The target was a MOSC domain-containing protein from Micrococcales, possibly represented here by a single domain. Its binding site was a largely nonpolar face of β-strands, bordered by loops and a short helical stretch and ringed by charged side chains.

Target sequence: MTMTVQALHTFPERGQDGREHERAEVTAEGLVGDRPKRAAVSVVGHDAPATRANLVLDVPTAQVESLAGRLVRVGGVLLAVEATGNACPGLYAAVGEPGTLAVGDAVEVVEEEA

Starting minibinder, 65 residues: DEMERLLKEFEELIEKIGEYSPRYKEAVERILENLKNQDYSPGSKRVLIKAVRRLYRRLKRKAAQ

Structure prediction before any mutation:
Amino acid sequence: MTMTVQALHTFPERGQDGREHERAEVTAEGLVGDRPKRAAVSVVGHDAPATRANLVLDVPTAQVESLAGRLVRVGGVLLAVEATGNACPGLYAAVGEPGTLAVGDAVEVVEEEA
Amino acid sequence: DEMERLLKEFEELIEKIGEYSPRYKEAVERILENLKNQDYSPGSKRVLIKAVRRLYRRLKRKAAQ
Repeated sequence: MTMTVQALHTFPERGQDGREHERAEVTAEGLVGDRPKRAAVSVVGHDAPATRANLVLDVPTAQVESLAGRLVRVGGVLLAVEATGNACPGLYAAVGEPGTLAVGDAVEVVEEEA
Repeated sequence: DEMERLLKEFEELIEKIGEYSPRYKEAVERILENLKNQDYSPGSKRVLIKAVRRLYRRLKRKAAQ
């Protein structure tokens, strides 16, 4: 599977335009520069441009959503991804391992089998 | 107290996950180490533990198929 990060966004203030980045630092609480949110990281595919999401992957959102319940590595960051549970498309993610990630980084699903 | 209970539950989840996937056990052990050693808010800890619980349920369901 050759999923990559297509875009990175932070939203420092509610109701205002986001900021686009080539690189982001991700802490236990989400992307540096993002306003505090219940979900640390939000993830969508390339076909949901109106959704205010932190990570945009280069696949359709339906494919992103199929990853729910897994561990996903993006650059130096490990994410535990889940269905949003609301009307928002994509996934929410908790940060299992903080680190840095960048546009173009591979998104790798941790294999369940030895 | 509450956080001690949550961390104990997390340790139990790690062992259960290990019955299905050694690779996932190793990953979740690293997550636990990060929870102990980094500044996770209580809310973020709860969300992460909940995500690991869901991951365990998925592994268990898959094995029953």

Every structure and every effect on binding described here was predicted by computation, and none was measured.

The binder initially used mainly its second and third helices and the loop between them. Its Tyr24, Ile31, Leu48 and Leu55 covered a patch that included target Leu71, Leu78, Ala94 and Val110, while its Asn34 and Tyr40 hydrogen-bonded to the target backbone.

## Round 1: Asn34Lys

The Asn34Lys substitution in the second helix was expected to hurt binding and was discarded. Asparagine had hydrogen-bonded to the backbone of target Gly96, whereas lysine only grazed target Ala28, and binder Gln38 lost contact with target Pro98. A short amide probably suited this backbone better than a long, charged chain.

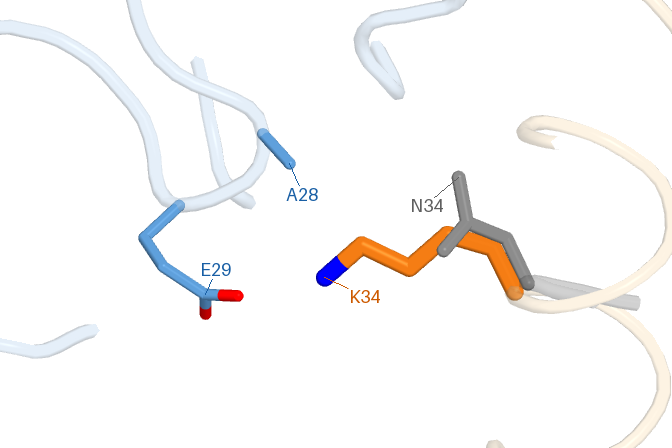
Asn34Lys near target Ala28 and Glu29, with the old side chain overlaid in gray, the new one in orange and target residues in blue. Here and below, any dashes link polar atoms that lie close in one sampled model; some don't hold up in repeat predictions, and the text doesn't count them.

## Round 2: Arg23Ser and Lys62Tyr

Together, Arg23Ser and Lys62Tyr left predicted binding essentially unchanged and were not kept. Serine gave up most of the arginine's packing against target Glu111, and tyrosine offered no stable replacement for the lysine's salt bridge to target Glu112. Binder Ile31 gained contact with target Leu71, so the losses may have been either minor or offset.

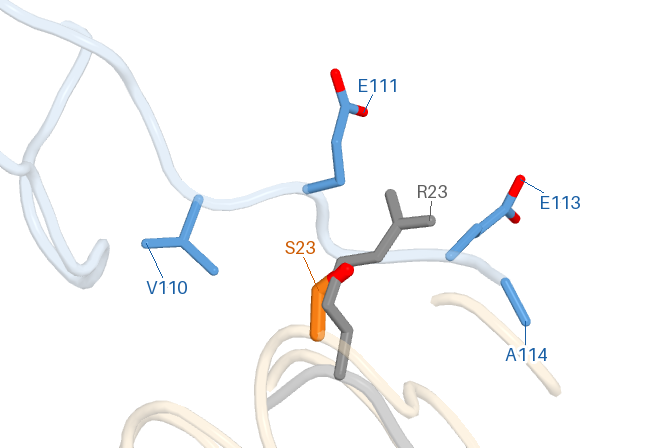
Arg23Ser beside target Val110, Glu111, Glu113 and Ala114.

## Round 3: Tyr40His

The calculation disfavored Tyr40His, and the starting design was retained. Both rings at this loop position rested against target Ala28, but only tyrosine hydrogen-bonded to the backbone of target Val95. Histidine probably lacked the reach, and a new contact between binder Asn34 and target Pro98 did not compensate.

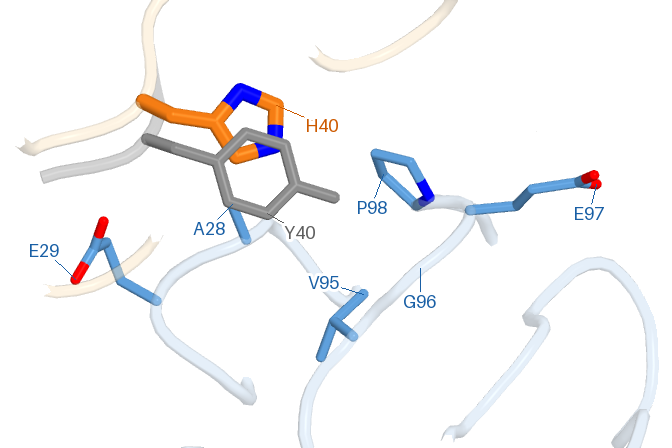
Tyr40His with target Ala28, Glu29 and Val95 through Pro98.

## Round 4: Tyr40Gln and Leu48Phe

Combining Tyr40Gln with Leu48Phe was predicted to destabilize the complex severely, and both were dropped. Glutamine lost the hydrogen bond to target Val95 and most contact with Ala28. In the third helix, leucine had lain across target Ala94, Val95 and Gly96, whereas phenylalanine met Ala80 and Ala94. Binder Ile31 also parted from target Leu78. The missing bond and the bulkier ring could each have contributed.

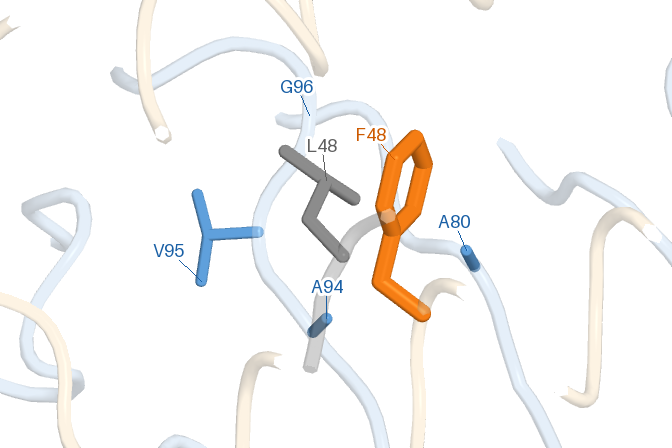
Leu48Phe with target Ala80, Ala94, Val95 and Gly96.

## Round 5: Ser21Ile

Ser21Ile made no appreciable difference to predicted binding and was not adopted. The loop serine's hydrogen bond to the backbone of target Glu112 disappeared, and isoleucine found no lasting partner. The binder shifted, bringing its Ile31 and Ala51 against target Leu71 in place of its Tyr24. That hydrogen bond therefore seemed dispensable.

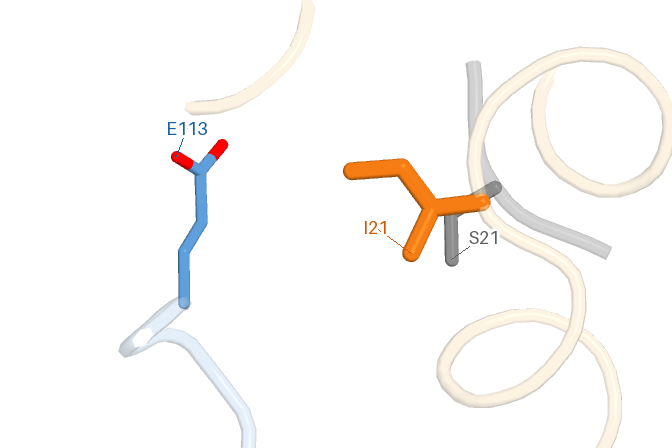
Ser21Ile near target Glu113, with the earlier binder superimposed on the new pose.

## Round 6: Asp39Tyr and Ala51Met

With Asp39Tyr and Ala51Met, the design was far less likely to bind, by the model, and was set aside. The loop aspartate had only brushed target Ala28 and Glu29, while the helical alanine had sat against target Glu82. The variant could not be placed reliably on the target, so its contacts offered no explanation.

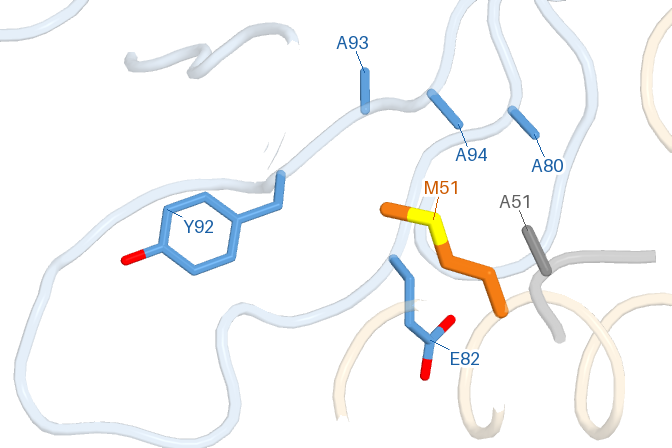
Ala51Met with target Ala80, Glu82, Tyr92 and Ala94.

## Round 7: Arg23Glu and Leu48His

Arg23Glu together with Leu48His sharply reduced predicted binding, and neither was retained. Again, no dependable binding arrangement emerged. Glutamate may have been repelled by target Glu111, which the arginine had touched, and polar histidine may have fitted poorly where leucine had covered target Ala94 through Gly96. Neither possibility was tested alone.

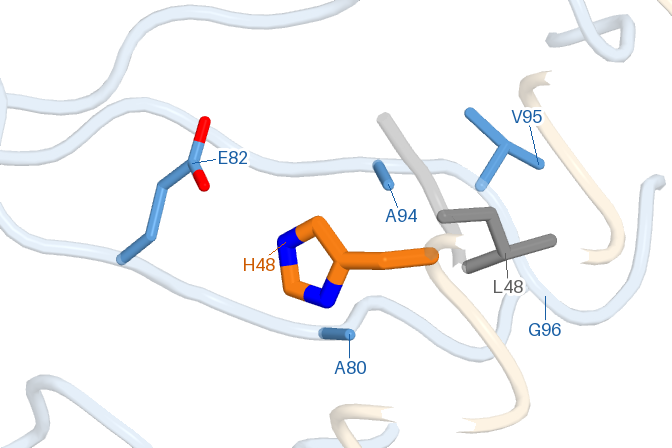
Leu48His with target Ala80, Glu82 and Ala94 through Gly96.

## Round 8: Gly43Phe

Gly43Phe was predicted to stabilize the complex greatly and gave the best design so far. Glycine, near the start of the third helix, had made no persistent contact, but phenylalanine reached target Arg38, Ala39 and Tyr92. The binder shifted, setting its Val47 against target Ala80 and Glu82 and moving its Gln38 from target Pro98 to Ala28. Engaging this additional surface probably helped, and replacing flexible glycine may also have steadied the helix.

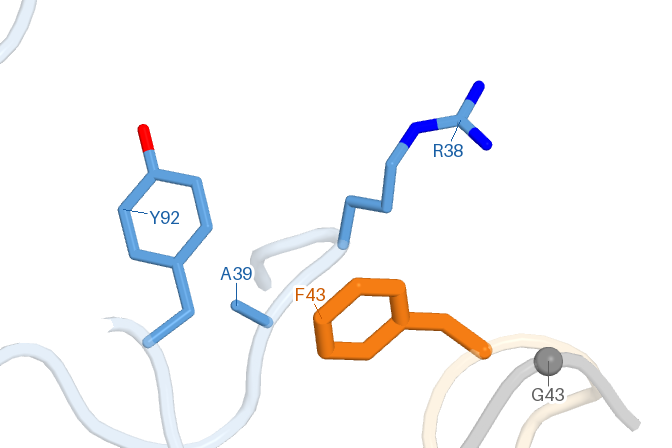
Gly43Phe with target Arg38, Ala39 and Tyr92, the earlier binder being overlaid on the new pose.

## Round 9: Val47Ile and Ala51Val

Val47Ile and Ala51Val were jointly favored by the calculation and were carried forward with Phe43. Isoleucine preserved contacts with target Ala80, Glu82 and Ala94 and added Tyr92. One helical turn along, the new valine kept the alanine's contacts with target Leu71 and Ala80 and added Gly69 and Arg70. Slightly larger nonpolar groups apparently filled the interface better, although binder Tyr24 and Arg54 lost hydrogen bonds to the target backbone. Neither substitution could be credited separately.

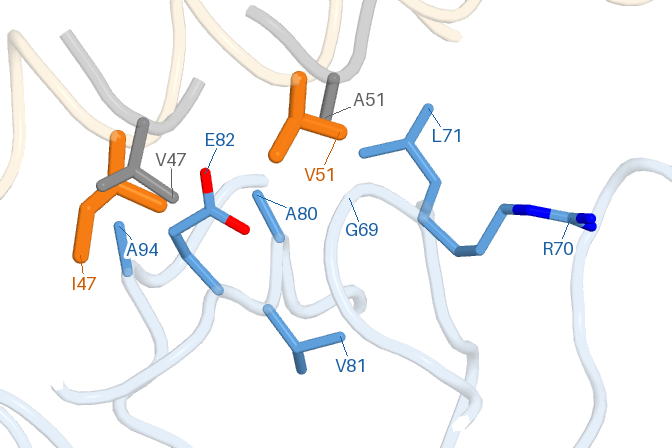
Val47Ile and Ala51Val with target Gly69 through Leu71, Ala80, Glu82 and Ala94.

## Round 10: Ile47Val and Leu48Lys

Ile47Val paired with Leu48Lys was expected to hurt binding substantially, so the round 9 design stood. Lysine lost the leucine's contact with target Ala94. In a shifted pose, valine met target Arg38, Ala39 and Tyr92, leaving Ala80, Glu82 and Ala94. A charge facing the nonpolar strands was a plausible cause, though the reversion at binder position 47 could have shared responsibility.

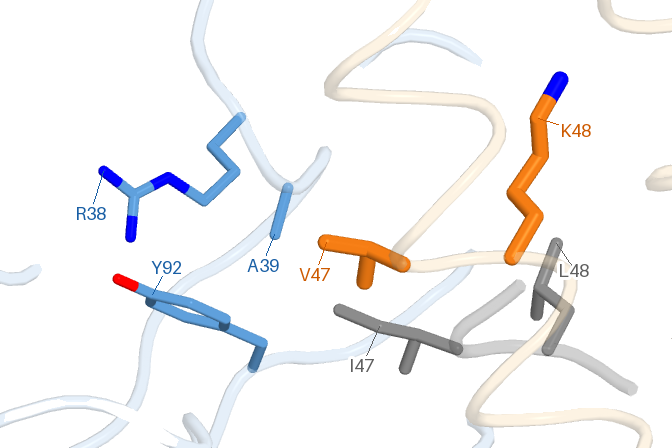
Ile47Val and Leu48Lys with target Arg38, Ala39 and Tyr92, the earlier binder being superimposed.

## Round 11: Arg30Asn

Arg30Asn in the second helix was about neutral in the calculation and was not kept. Arginine had formed a salt bridge with target Glu97 while lying near the like-charged target Arg73. Asparagine instead touched and hydrogen-bonded to Glu97. Losing both an attraction and a repulsion may have roughly balanced out.

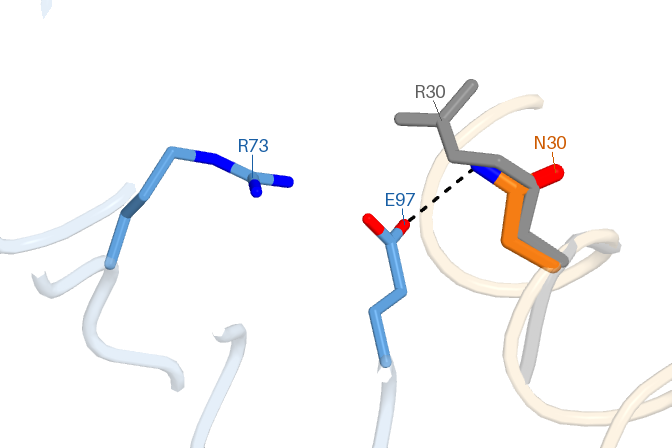
Arg30Asn with target Arg73 and Glu97.

## Round 12: Leu55Glu

After Leu55Glu, predicted binding was much the same, and leucine stayed. This third-helix residue had been resting against target Glu111. Glutamate instead formed a salt bridge with target Arg70 and a hydrogen bond to the backbone of Leu71. Contacts lost by binder Arg23, Tyr24 and Ile47, along with the cost of stripping water from a carboxylate, may have cancelled these gains.

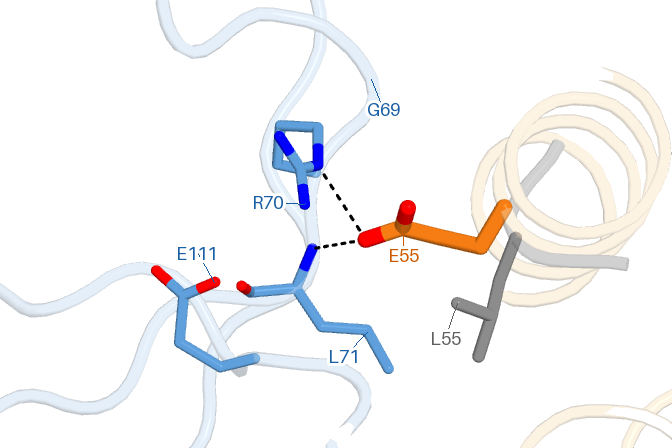
Leu55Glu with target Gly69, Arg70, Leu71 and Glu111.

## Round 13: Arg54Tyr

The calculation strongly disfavored Arg54Tyr, which was rejected. From the third helix, arginine had touched target Gly69 and formed a salt bridge with Glu82. Tyrosine lay against target Leu71, Leu78 and Val110 in a different pose, suggesting that the charge pair had helped to orient the binder.

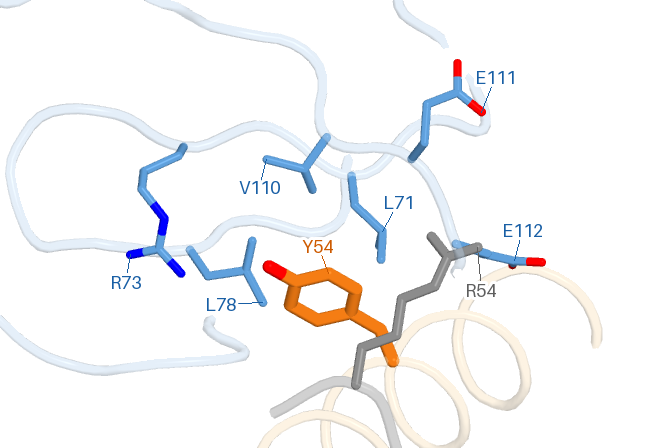
Arg54Tyr with target Leu71, Leu78 and Val110, the earlier binder being overlaid on the new pose.

## Round 14: Phe43Glu

Phe43Glu left the design about as likely to bind, by the model, and phenylalanine was retained. Glutamate gave up the ring's contacts with target Ala39 and Tyr92 but still lay against Arg38, now forming a salt bridge with it. This part of the target apparently accepted either aromatic packing or a complementary charge.

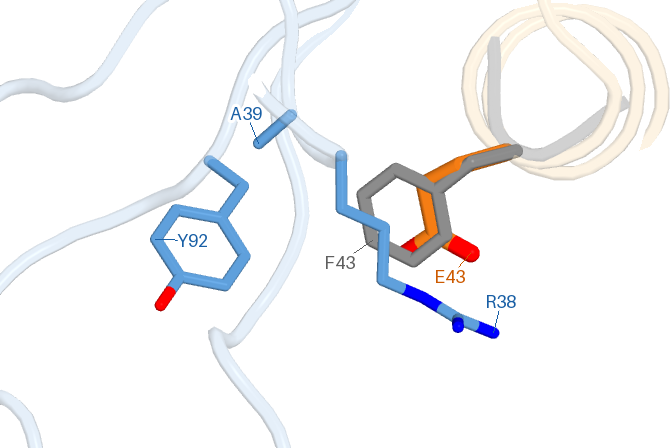
Phe43Glu with target Arg38, Ala39 and Tyr92.

## Round 15: Leu48Met

Leu48Met was expected neither to help nor to hurt, and the best design so far remained in place. Methionine contacted target Ala94 just as leucine had, consistent with a position that accommodated nonpolar side chains of similar size.

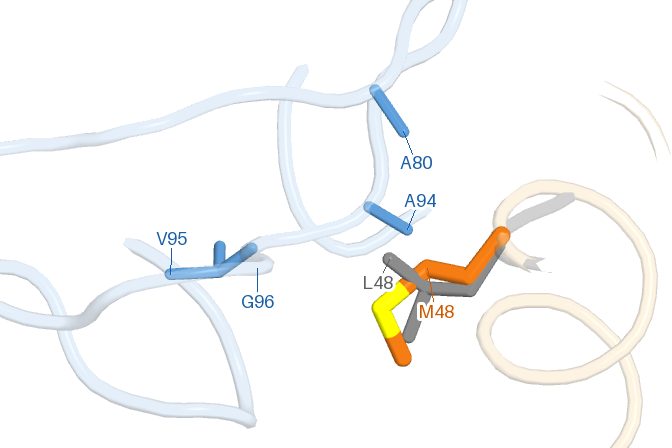
Leu48Met with target Ala80, Ala94, Val95 and Gly96.

## Round 16: Ala27Leu

Ala27Leu improved predicted binding and was kept. Alanine in the second helix had made no sustained contact, whereas leucine extended to target Leu78 and Val110. Covering these hydrophobic side chains probably outweighed the loss of binder Arg23's contact with target Glu113 and of binder Tyr24's hydrogen bond to the backbone of target Glu111.

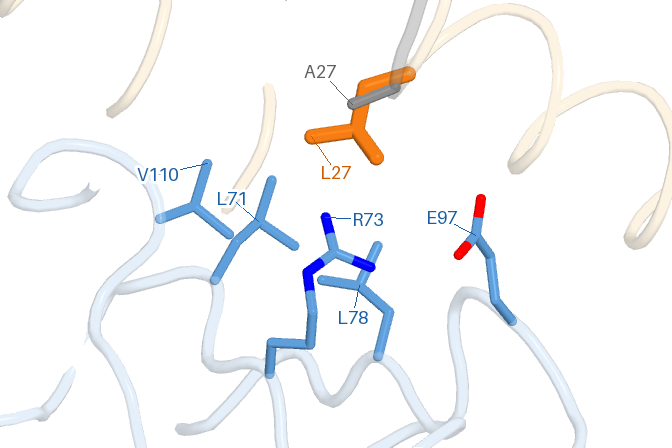
Ala27Leu with target Leu71, Arg73, Leu78, Glu97 and Val110.

## The final design and the target's preferences

The best design overall came from round 16 and carried Ala27Leu, Gly43Phe, Val47Ile and Ala51Val. Its predicted binding was far better than that of the starting design, and its interface was modelled with confidence.

Final sequence: DEMERLLKEFEELIEKIGEYSPRYKELVERILENLKNQDYSPFSKRILIKVVRRLYRRLKRKAAQ

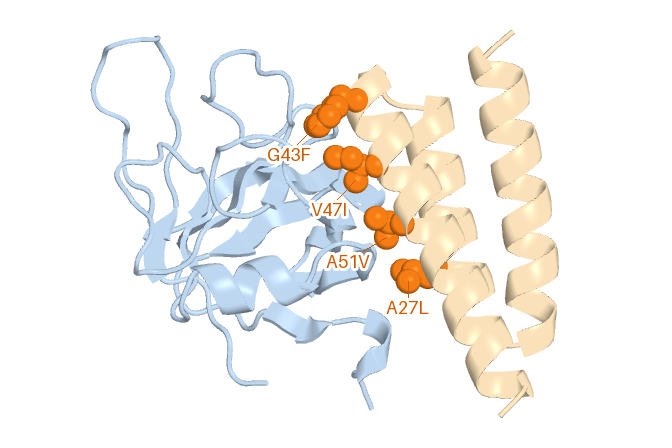
The final complex, with the target in pale blue, the binder in pale orange and side chains differing from the start as orange spheres.

The predictions favored a nonpolar center built from two binder helices. On the second helix, Tyr24, Leu27 and Ile31 together covered target Leu71, Leu78 and Val110. On the third, Ile47, Leu48 and Val51 covered the strands around target Ala80 and Ala94, where moderately sized aliphatic side chains were preferred and methionine could replace Leu48. Binder position 43 did better with a side chain reaching target Arg38, whether phenylalanine or glutamate, than with glycine.

Around this center, the calculations favored keeping the binder's Asn34 amide and Tyr40 phenol, which hydrogen-bonded to the backbone of target Gly96 and Val95, respectively, and its positively charged Arg54 opposite target Glu82. Binder positions 21, 30 and 55 tolerated the substitutions tried, as did the pairing of Ser23 with Tyr62.

The predictions argued against binder Lys34, His40 and Tyr54, each of which removed one of those polar anchors, and against combining Tyr39 with Met51. They also suggested avoiding aromatic or charged residues at binder position 48, although these were tried only alongside a second substitution.